Shaping a minibinder for a DUF1579 protein

The target is a DUF1579 domain-containing protein from Rhodospirillales: MCRIIYRLVVALVLAGTTVTAHKAAHADESQSFLTQEERRNLLVGTWFGETPPTDGGRIQWVVHWKKDGTYSIQFRIYAPDGRTRAHMETGIWGVSGPVYFSATQGWRQGDQMVGTDTAKARFYDAYEILTLKPKLFEYRHYVTGTSYRVRKVRNGFTFPK

The starting binder has 65 residues: MTTKQMVDFLLSNPNAYFAQNVFSIMSVKTLRKAIKELEKRKKEKDTYAVRLVLDVVKVVLKEKE

The site lies mostly on the target's strands, where hydrophobic Ile59, Trp61, Phe75 and Ile77 are joined by polar residues such as Arg85, Glu89 and Thr146. The binder meets it chiefly through its first two helices. Every complex described here is computed, and every binding outcome is a prediction rather than a measurement. Each mutant is made from, and compared with, the best design so far, called the template.

Binder Tyr48 rests against target Arg122 and hydrogen-bonds to it. True or false: with glutamine in place of Tyr48, the binder binds less well? False; predicted binding improves, and this mutant becomes the template. Gln48 only grazes Arg122, but binder Leu52 now meets that arginine, and binder Asn13 hydrogen-bonds to target Glu89. Removing the ring may let the binder settle better.

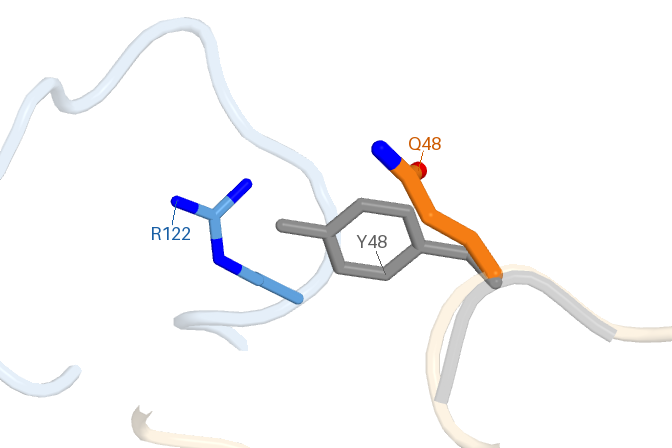
Glutamine in place of Tyr48 beside target Arg122, with the old side chain gray, the new one orange and the target blue. Here and below, any dashes link polar atoms that lie close in one sampled model; the text goes by what most predictions agree on, which may be fewer bonds.

Binder Ile25 nestles among target residues 77 to 79 and 83 to 85. Is binding lost with valine in place of Ile25? Yes, predicted binding declines. Valine keeps only target Ala79, Arg85 and a backbone hydrogen bond to Arg83, while binder Met26 leaves Ala79. The shorter side chain probably underfills this patch.

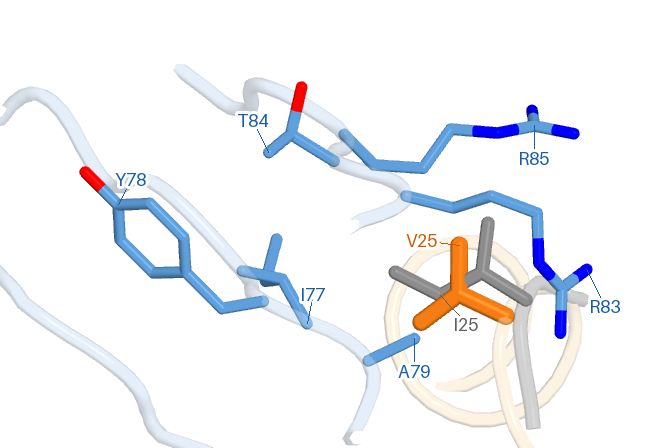
Valine in place of Ile25, with target Ile77, Ala79 and Arg85.

Binder Phe9 contacts target Thr51, Ile59, Trp61, Phe75 and Tyr148; binder Tyr17 touches target Trp107 and Gln109. Would a mutant with tryptophan in place of Phe9 and glutamate in place of Tyr17 outcompete the template? No, it is expected to lose. Both positions keep their partners, and Glu17 adds target His87, but binder Gln5 and Phe18 lose target Pro52 and Ile77, respectively. Either mutation could be unsettling these neighbors.

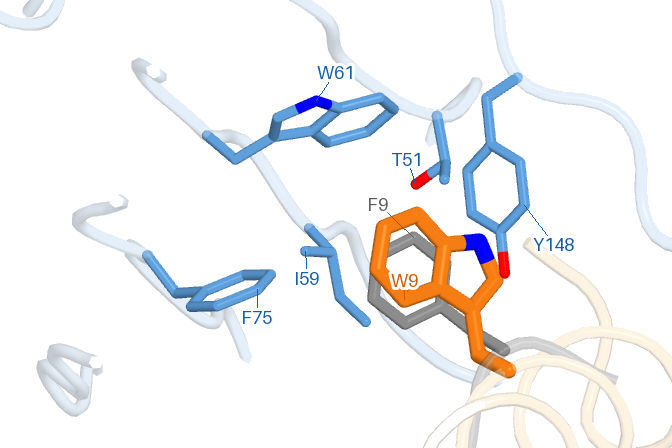
Tryptophan in place of Phe9, with target Ile59, Trp61 and Phe75.

Binder Asn13 hydrogen-bonds to target Glu89. Would phenylalanine in place of Asn13 tighten or loosen the grip? Loosen it, the prediction says. The ring finds target Phe75, but the bond to Glu89 goes, and binder Ser12 loses target His141 and Thr144. Hydrophobic contact seems a poor trade for these polar links.

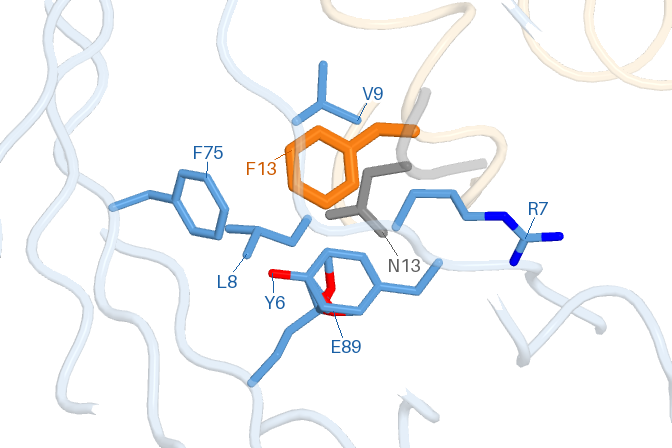
Phenylalanine in place of Asn13, with target Phe75 and Glu89.

Binder Ile25 fills the patch around target Ala79, and binder Lys64 sits near the similarly charged target Arg83. Should tyrosine in place of Ile25 and arginine in place of Lys64 go forward? No; predicted binding falls sharply, with no reliable placement of the binder. Tyrosine may be too bulky, though its effect is not isolated.

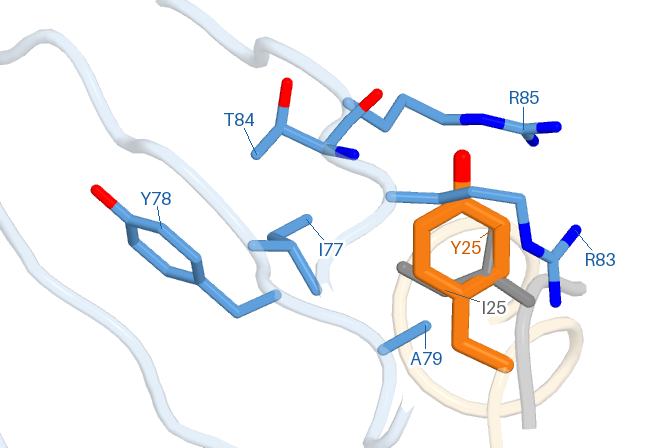
Tyrosine in place of Ile25, with target Ile77, Ala79 and Arg83.

Binder Phe18 lies against target Phe75, Ile77 and His87, and binder Asn21 hydrogen-bonds to that histidine. True or false: isoleucine in place of Phe18 and glutamine in place of Asn21 weaken binding? True; the predicted loss is large. The modelled arrangement is uncertain, so lost aromatic packing or a displaced amide are only possible explanations.

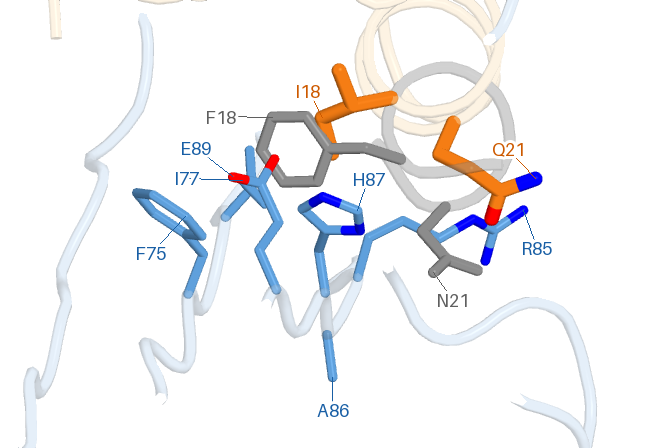
Isoleucine in place of Phe18 and glutamine in place of Asn21, with target Phe75, Ile77 and His87.

Binder Asn15 touches target Trp107 and hydrogen-bonds to Glu89, while binder Ile25 covers target Ile77 and Ala79. Is binding lost with serine in place of Asn15 and aspartate in place of Ile25? Yes, computed binding drops steeply, and no convincing complex emerges. Burying a charge against hydrophobic residues could be part of the cost.

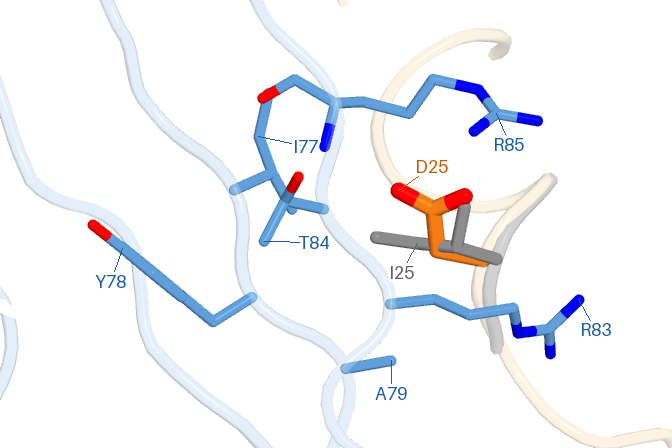
Aspartate in place of Ile25, overlaid on the template's pose, with target Ile77, Ala79 and Arg85.

Binder Ser12 touches target His141 and hydrogen-bonds to Thr144, Thr146 and Tyr148; binder Met26 touches target Ala79. Would threonine in place of Ser12 and lysine in place of Met26 beat the template? No, this mutant is predicted to lose badly. Its position is unresolved, leaving both the extra methyl group and the new charge as suspects.

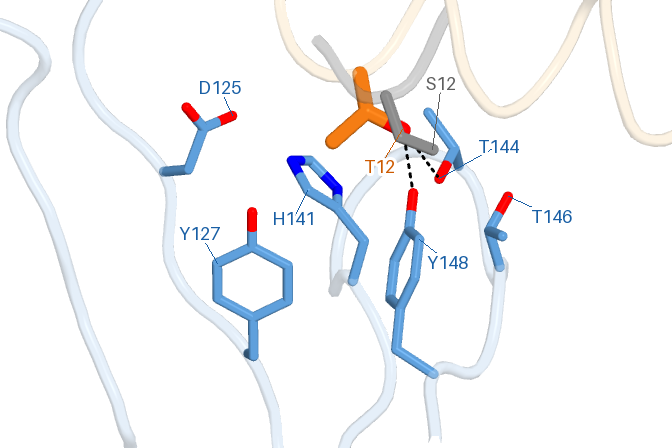
Threonine in place of Ser12, with target His141, Thr144, Thr146 and Tyr148.

Binder Phe18 and Ile25 both lean on target Ile77. Would methionine in place of Phe18 and threonine in place of Ile25 tighten or loosen the grip? Loosen it greatly, by prediction. No dependable structure results, perhaps because hydrophobic packing suffers at both positions.

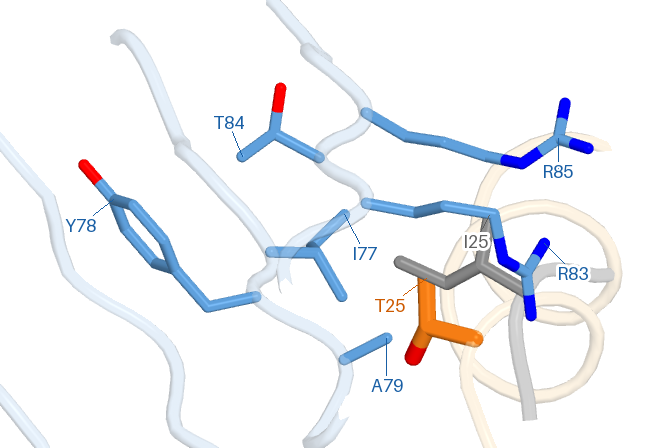
Threonine in place of Ile25, with target Ile77, Tyr78 and Ala79.

Binder Phe9 sits by target Trp61 and Phe75, and binder Val22 touches target Ile77. Should tyrosine in place of Phe9 and serine in place of Val22 be kept? No; they severely undermine predicted binding, and the docking is uncertain. Each brings a hydroxyl to a largely nonpolar surface, which may be costly.

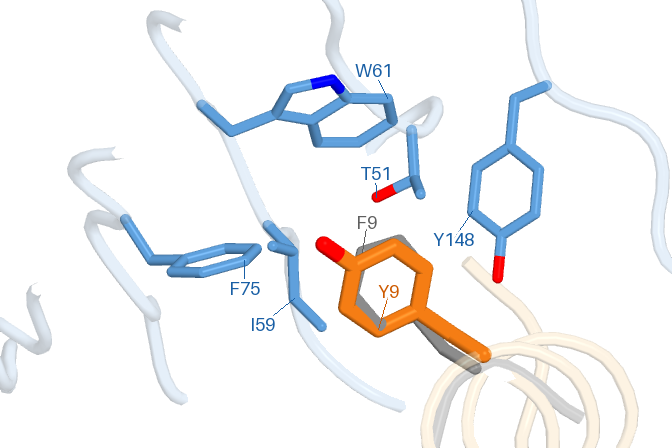
Tyrosine in place of Phe9, with target Ile59, Trp61 and Phe75.

Binder Thr2 makes a backbone hydrogen bond to target Thr54, and binder Ile25 lies between target Ile77 and Arg85. True or false: with leucine in place of both Thr2 and Ile25, binding falls short of the template's? True, and by a wide predicted margin, with no trustworthy bound arrangement. Leucine matches isoleucine in size, so branching may matter, unless position 2 is responsible.

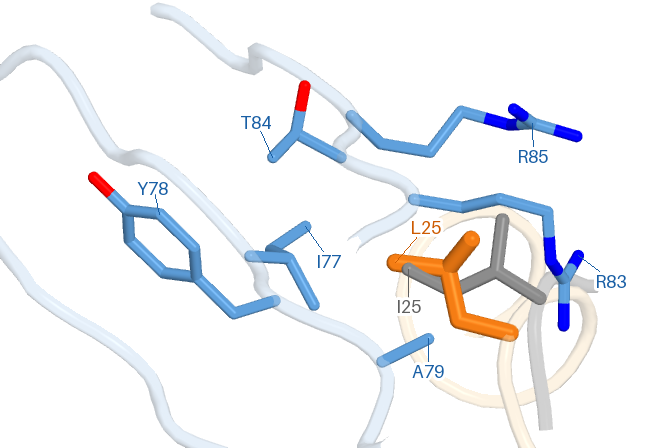
Leucine in place of Ile25, with target Ile77, Ala79 and Arg85.

Binder Gln5 rests on target Pro52. Is binding lost with lysine in place of Gln5? Yes, predicted binding declines greatly. Lysine finds no lasting partner on the target. That small change in contact hardly explains so large a loss.

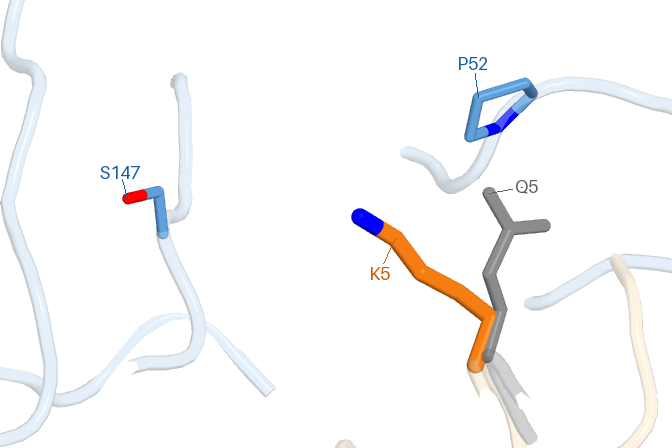
Lysine in place of Gln5, with target Pro52 and Ser147.

Binder Gln5 meets target Pro52, and binder Ser12 bonds to target Thr144, Thr146 and Tyr148. Would phenylalanine in place of Gln5 and valine in place of Ser12 outcompete the template? No, the mutant is expected to trail far behind. Phe5 shifts to target Thr51, Thr146 and Tyr148, while Val12 touches only target His141. Contacts change elsewhere too, but losing serine's hydrogen bonds probably contributes.

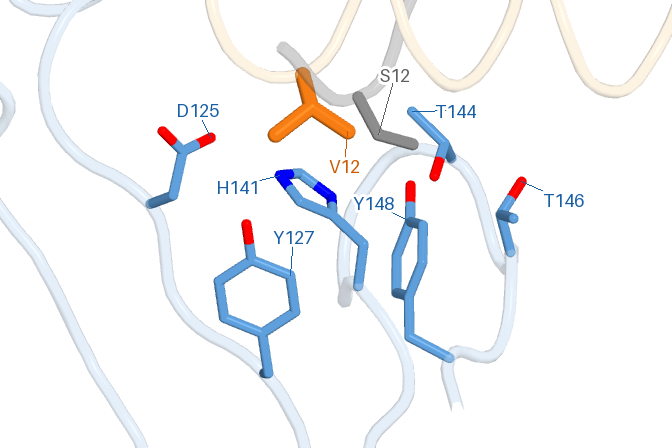
Valine in place of Ser12, with target His141, Thr144 and Tyr148.

Binder Ser12 engages that same hydroxyl-rich cluster, and binder Asn13 bonds to target Glu89. Would aspartate in place of Ser12 and arginine in place of Asn13 tighten or loosen the grip? Tighten it, according to the prediction, so both enter the template. Asp12 keeps the hydrogen bonds, packs against the cluster and adds a backbone hydrogen bond to target His141. Arg13 forms a salt bridge with target Glu89 and a hydrogen bond to Thr104. A carboxylate suits hydroxyl donors and arginine complements glutamate, so either or both may help.

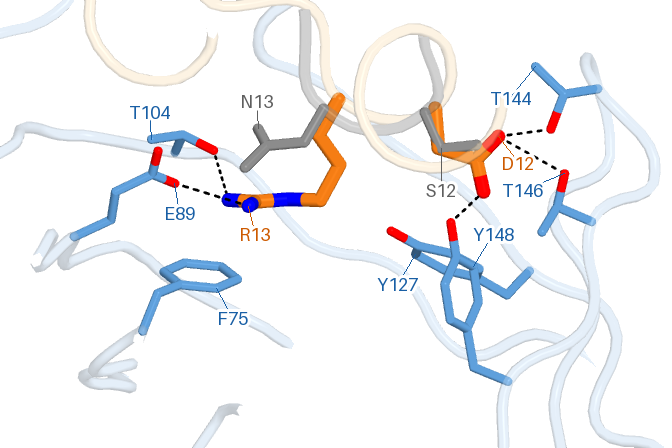
Aspartate in place of Ser12 and arginine in place of Asn13, with target Glu89, Thr104, Thr144, Thr146 and Tyr148.

Binder Phe9 occupies the patch around target Trp61, and binder Ser24 hydrogen-bonds to target Arg85. Should tryptophan in place of Phe9 and methionine in place of Ser24 go forward? No; predicted binding is far weaker. Trp9 keeps the same neighbors, and Met24 touches Arg85 without bonding to it. Crowding or the lost bond may matter, but new hydrogen bonds form elsewhere, leaving the cause unclear.

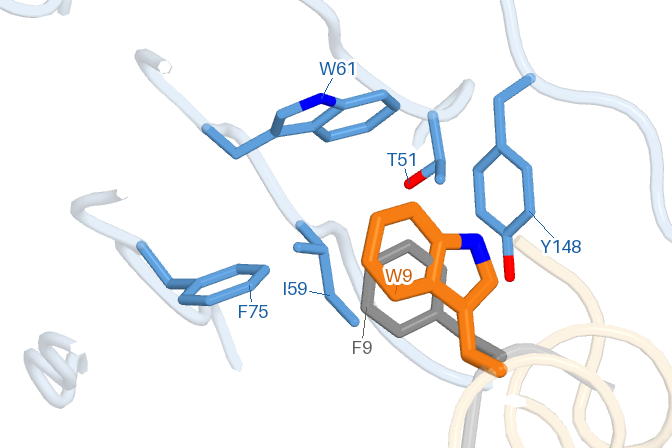
Tryptophan in place of Phe9, with target Thr51, Trp61 and Tyr148.

Binder Tyr17 contacts target His87, Trp107 and Gln109, while binder Met26 touches only target Ala79. True or false: threonine in place of Tyr17 and tyrosine in place of Met26 weaken binding? False; predicted binding improves, and both join the template. Thr17 retains His87 and hydrogen-bonds to Trp107. Tyr26 spreads over target Tyr78, Ala79 and Pro80 and hydrogen-bonds to Tyr78's backbone. Together these gains may outweigh backbone bonds lost at the binder's amino terminus.

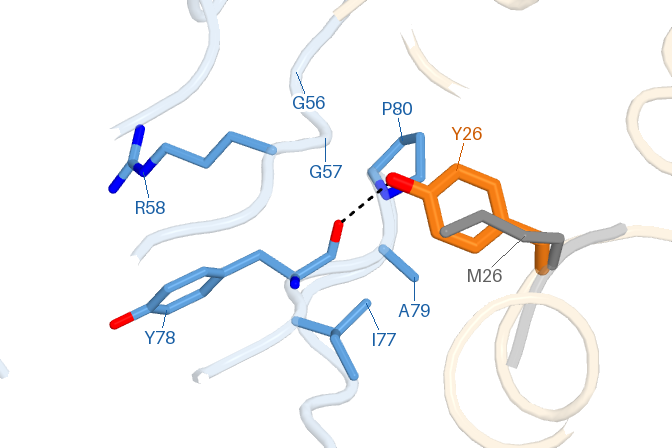
Tyrosine in place of Met26, with target Tyr78, Ala79 and Pro80.

Binder Phe9 lies among the target's aromatic rings, and binder Lys64 is near target Arg83. Is binding lost with serine in place of Phe9 and valine in place of Lys64? Yes, modelled binding plunges, and the binder's placement is doubtful. Losing the ring probably costs more than any relief of charge repulsion returns.

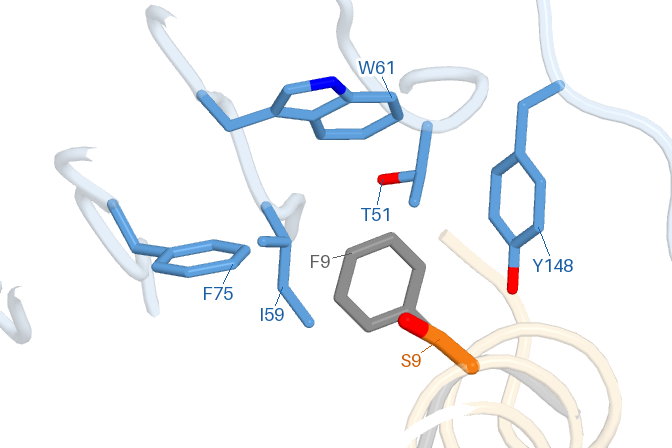
Serine in place of Phe9, overlaid on the template's pose, with target Ile59, Trp61 and Phe75.

Binder Asp12 hydrogen-bonds to target His141, Thr144, Thr146 and Tyr148. Would tryptophan in place of Asp12 beat the template? No, it is predicted to lose heavily. Trp12 reaches target Trp61, Tyr127, Tyr139 and Tyr148, and bonds to Tyr127. The aromatic contacts apparently cannot replace the original polar network.

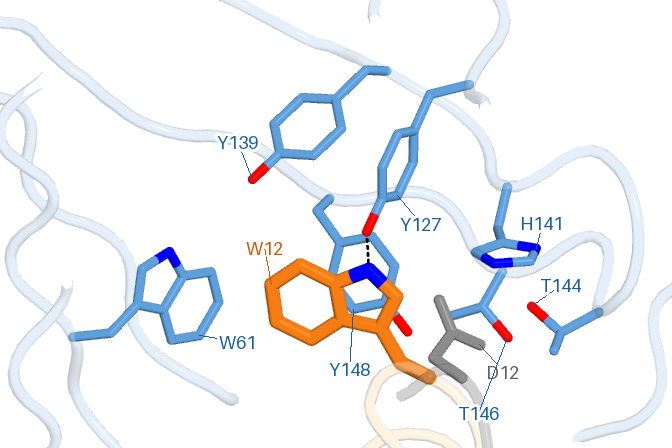
Tryptophan in place of Asp12, with target Trp61, Tyr127, Tyr139 and Tyr148.

Binder Ile25, now beside Tyr26, still spans target residues 77 to 79 and 83 to 85. Would valine in place of Ile25 tighten or loosen this template's grip? Loosen it, and this time the predicted loss is large. Valine again gives up target Ile77, Tyr78 and Thr84, and even binder Gln5 and Asp12 lose contacts. Isoleucine may help seat the whole binder.

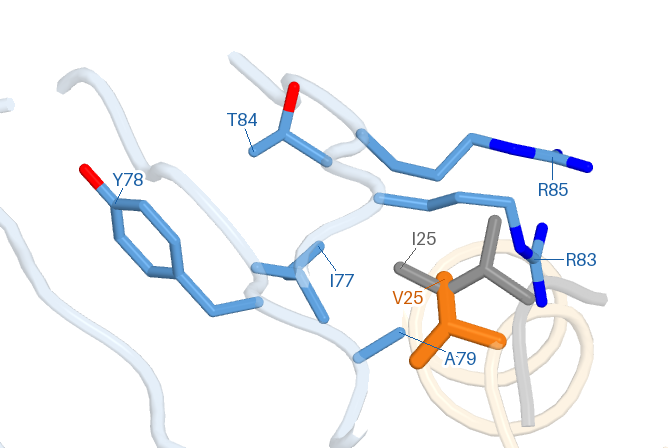
Valine in place of Ile25, with target Ile77, Tyr78 and Thr84.

The best design carries Asp12, Arg13, Thr17, Tyr26 and Gln48, has a confidently modelled interface, and is predicted to bind far better than the start: MTTKQMVDFLLDRPNATFAQNVFSIYSVKTLRKAIKELEKRKKEKDTQAVRLVLDVVKVVLKEKE

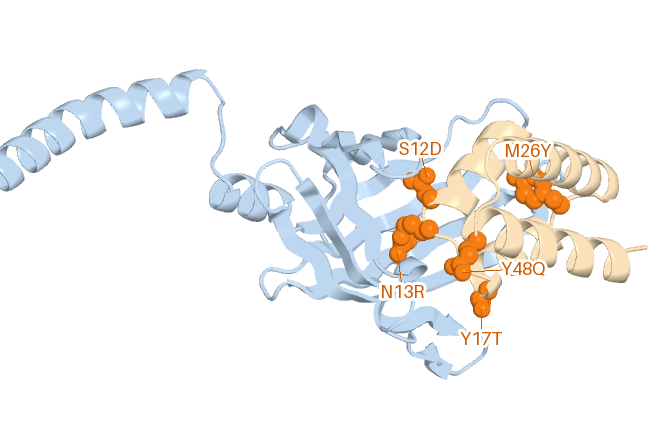
The final complex, with the target pale blue, the binder pale orange and the side chains that differ from the start as orange spheres.

The predictions favor a closely fitted hydrophobic center: binder Phe9 against target Ile59, Trp61 and Phe75, binder Phe18 and Val22 on target Ile77, and binder Ile25 around target Ala79. The case for isoleucine is clearest, since valine alone hurts; the other positions change only in paired mutants.

Around that center, they favor matched polar partners: a small hydrogen-bonding side chain at binder position 12, with Asp12 and Arg13 together serving the target's hydroxyl cluster and Glu89. Binder Thr17 and Tyr26, also favored as a pair, add hydrogen bonds to target Trp107 and the Tyr78 backbone. Glutamine is preferred to lysine at binder position 5 and to tyrosine at 48. The predictions argue against resizing the central hydrophobic side chains, making them polar, or trading the hydrogen bonds at 12 and 13 for aromatic bulk.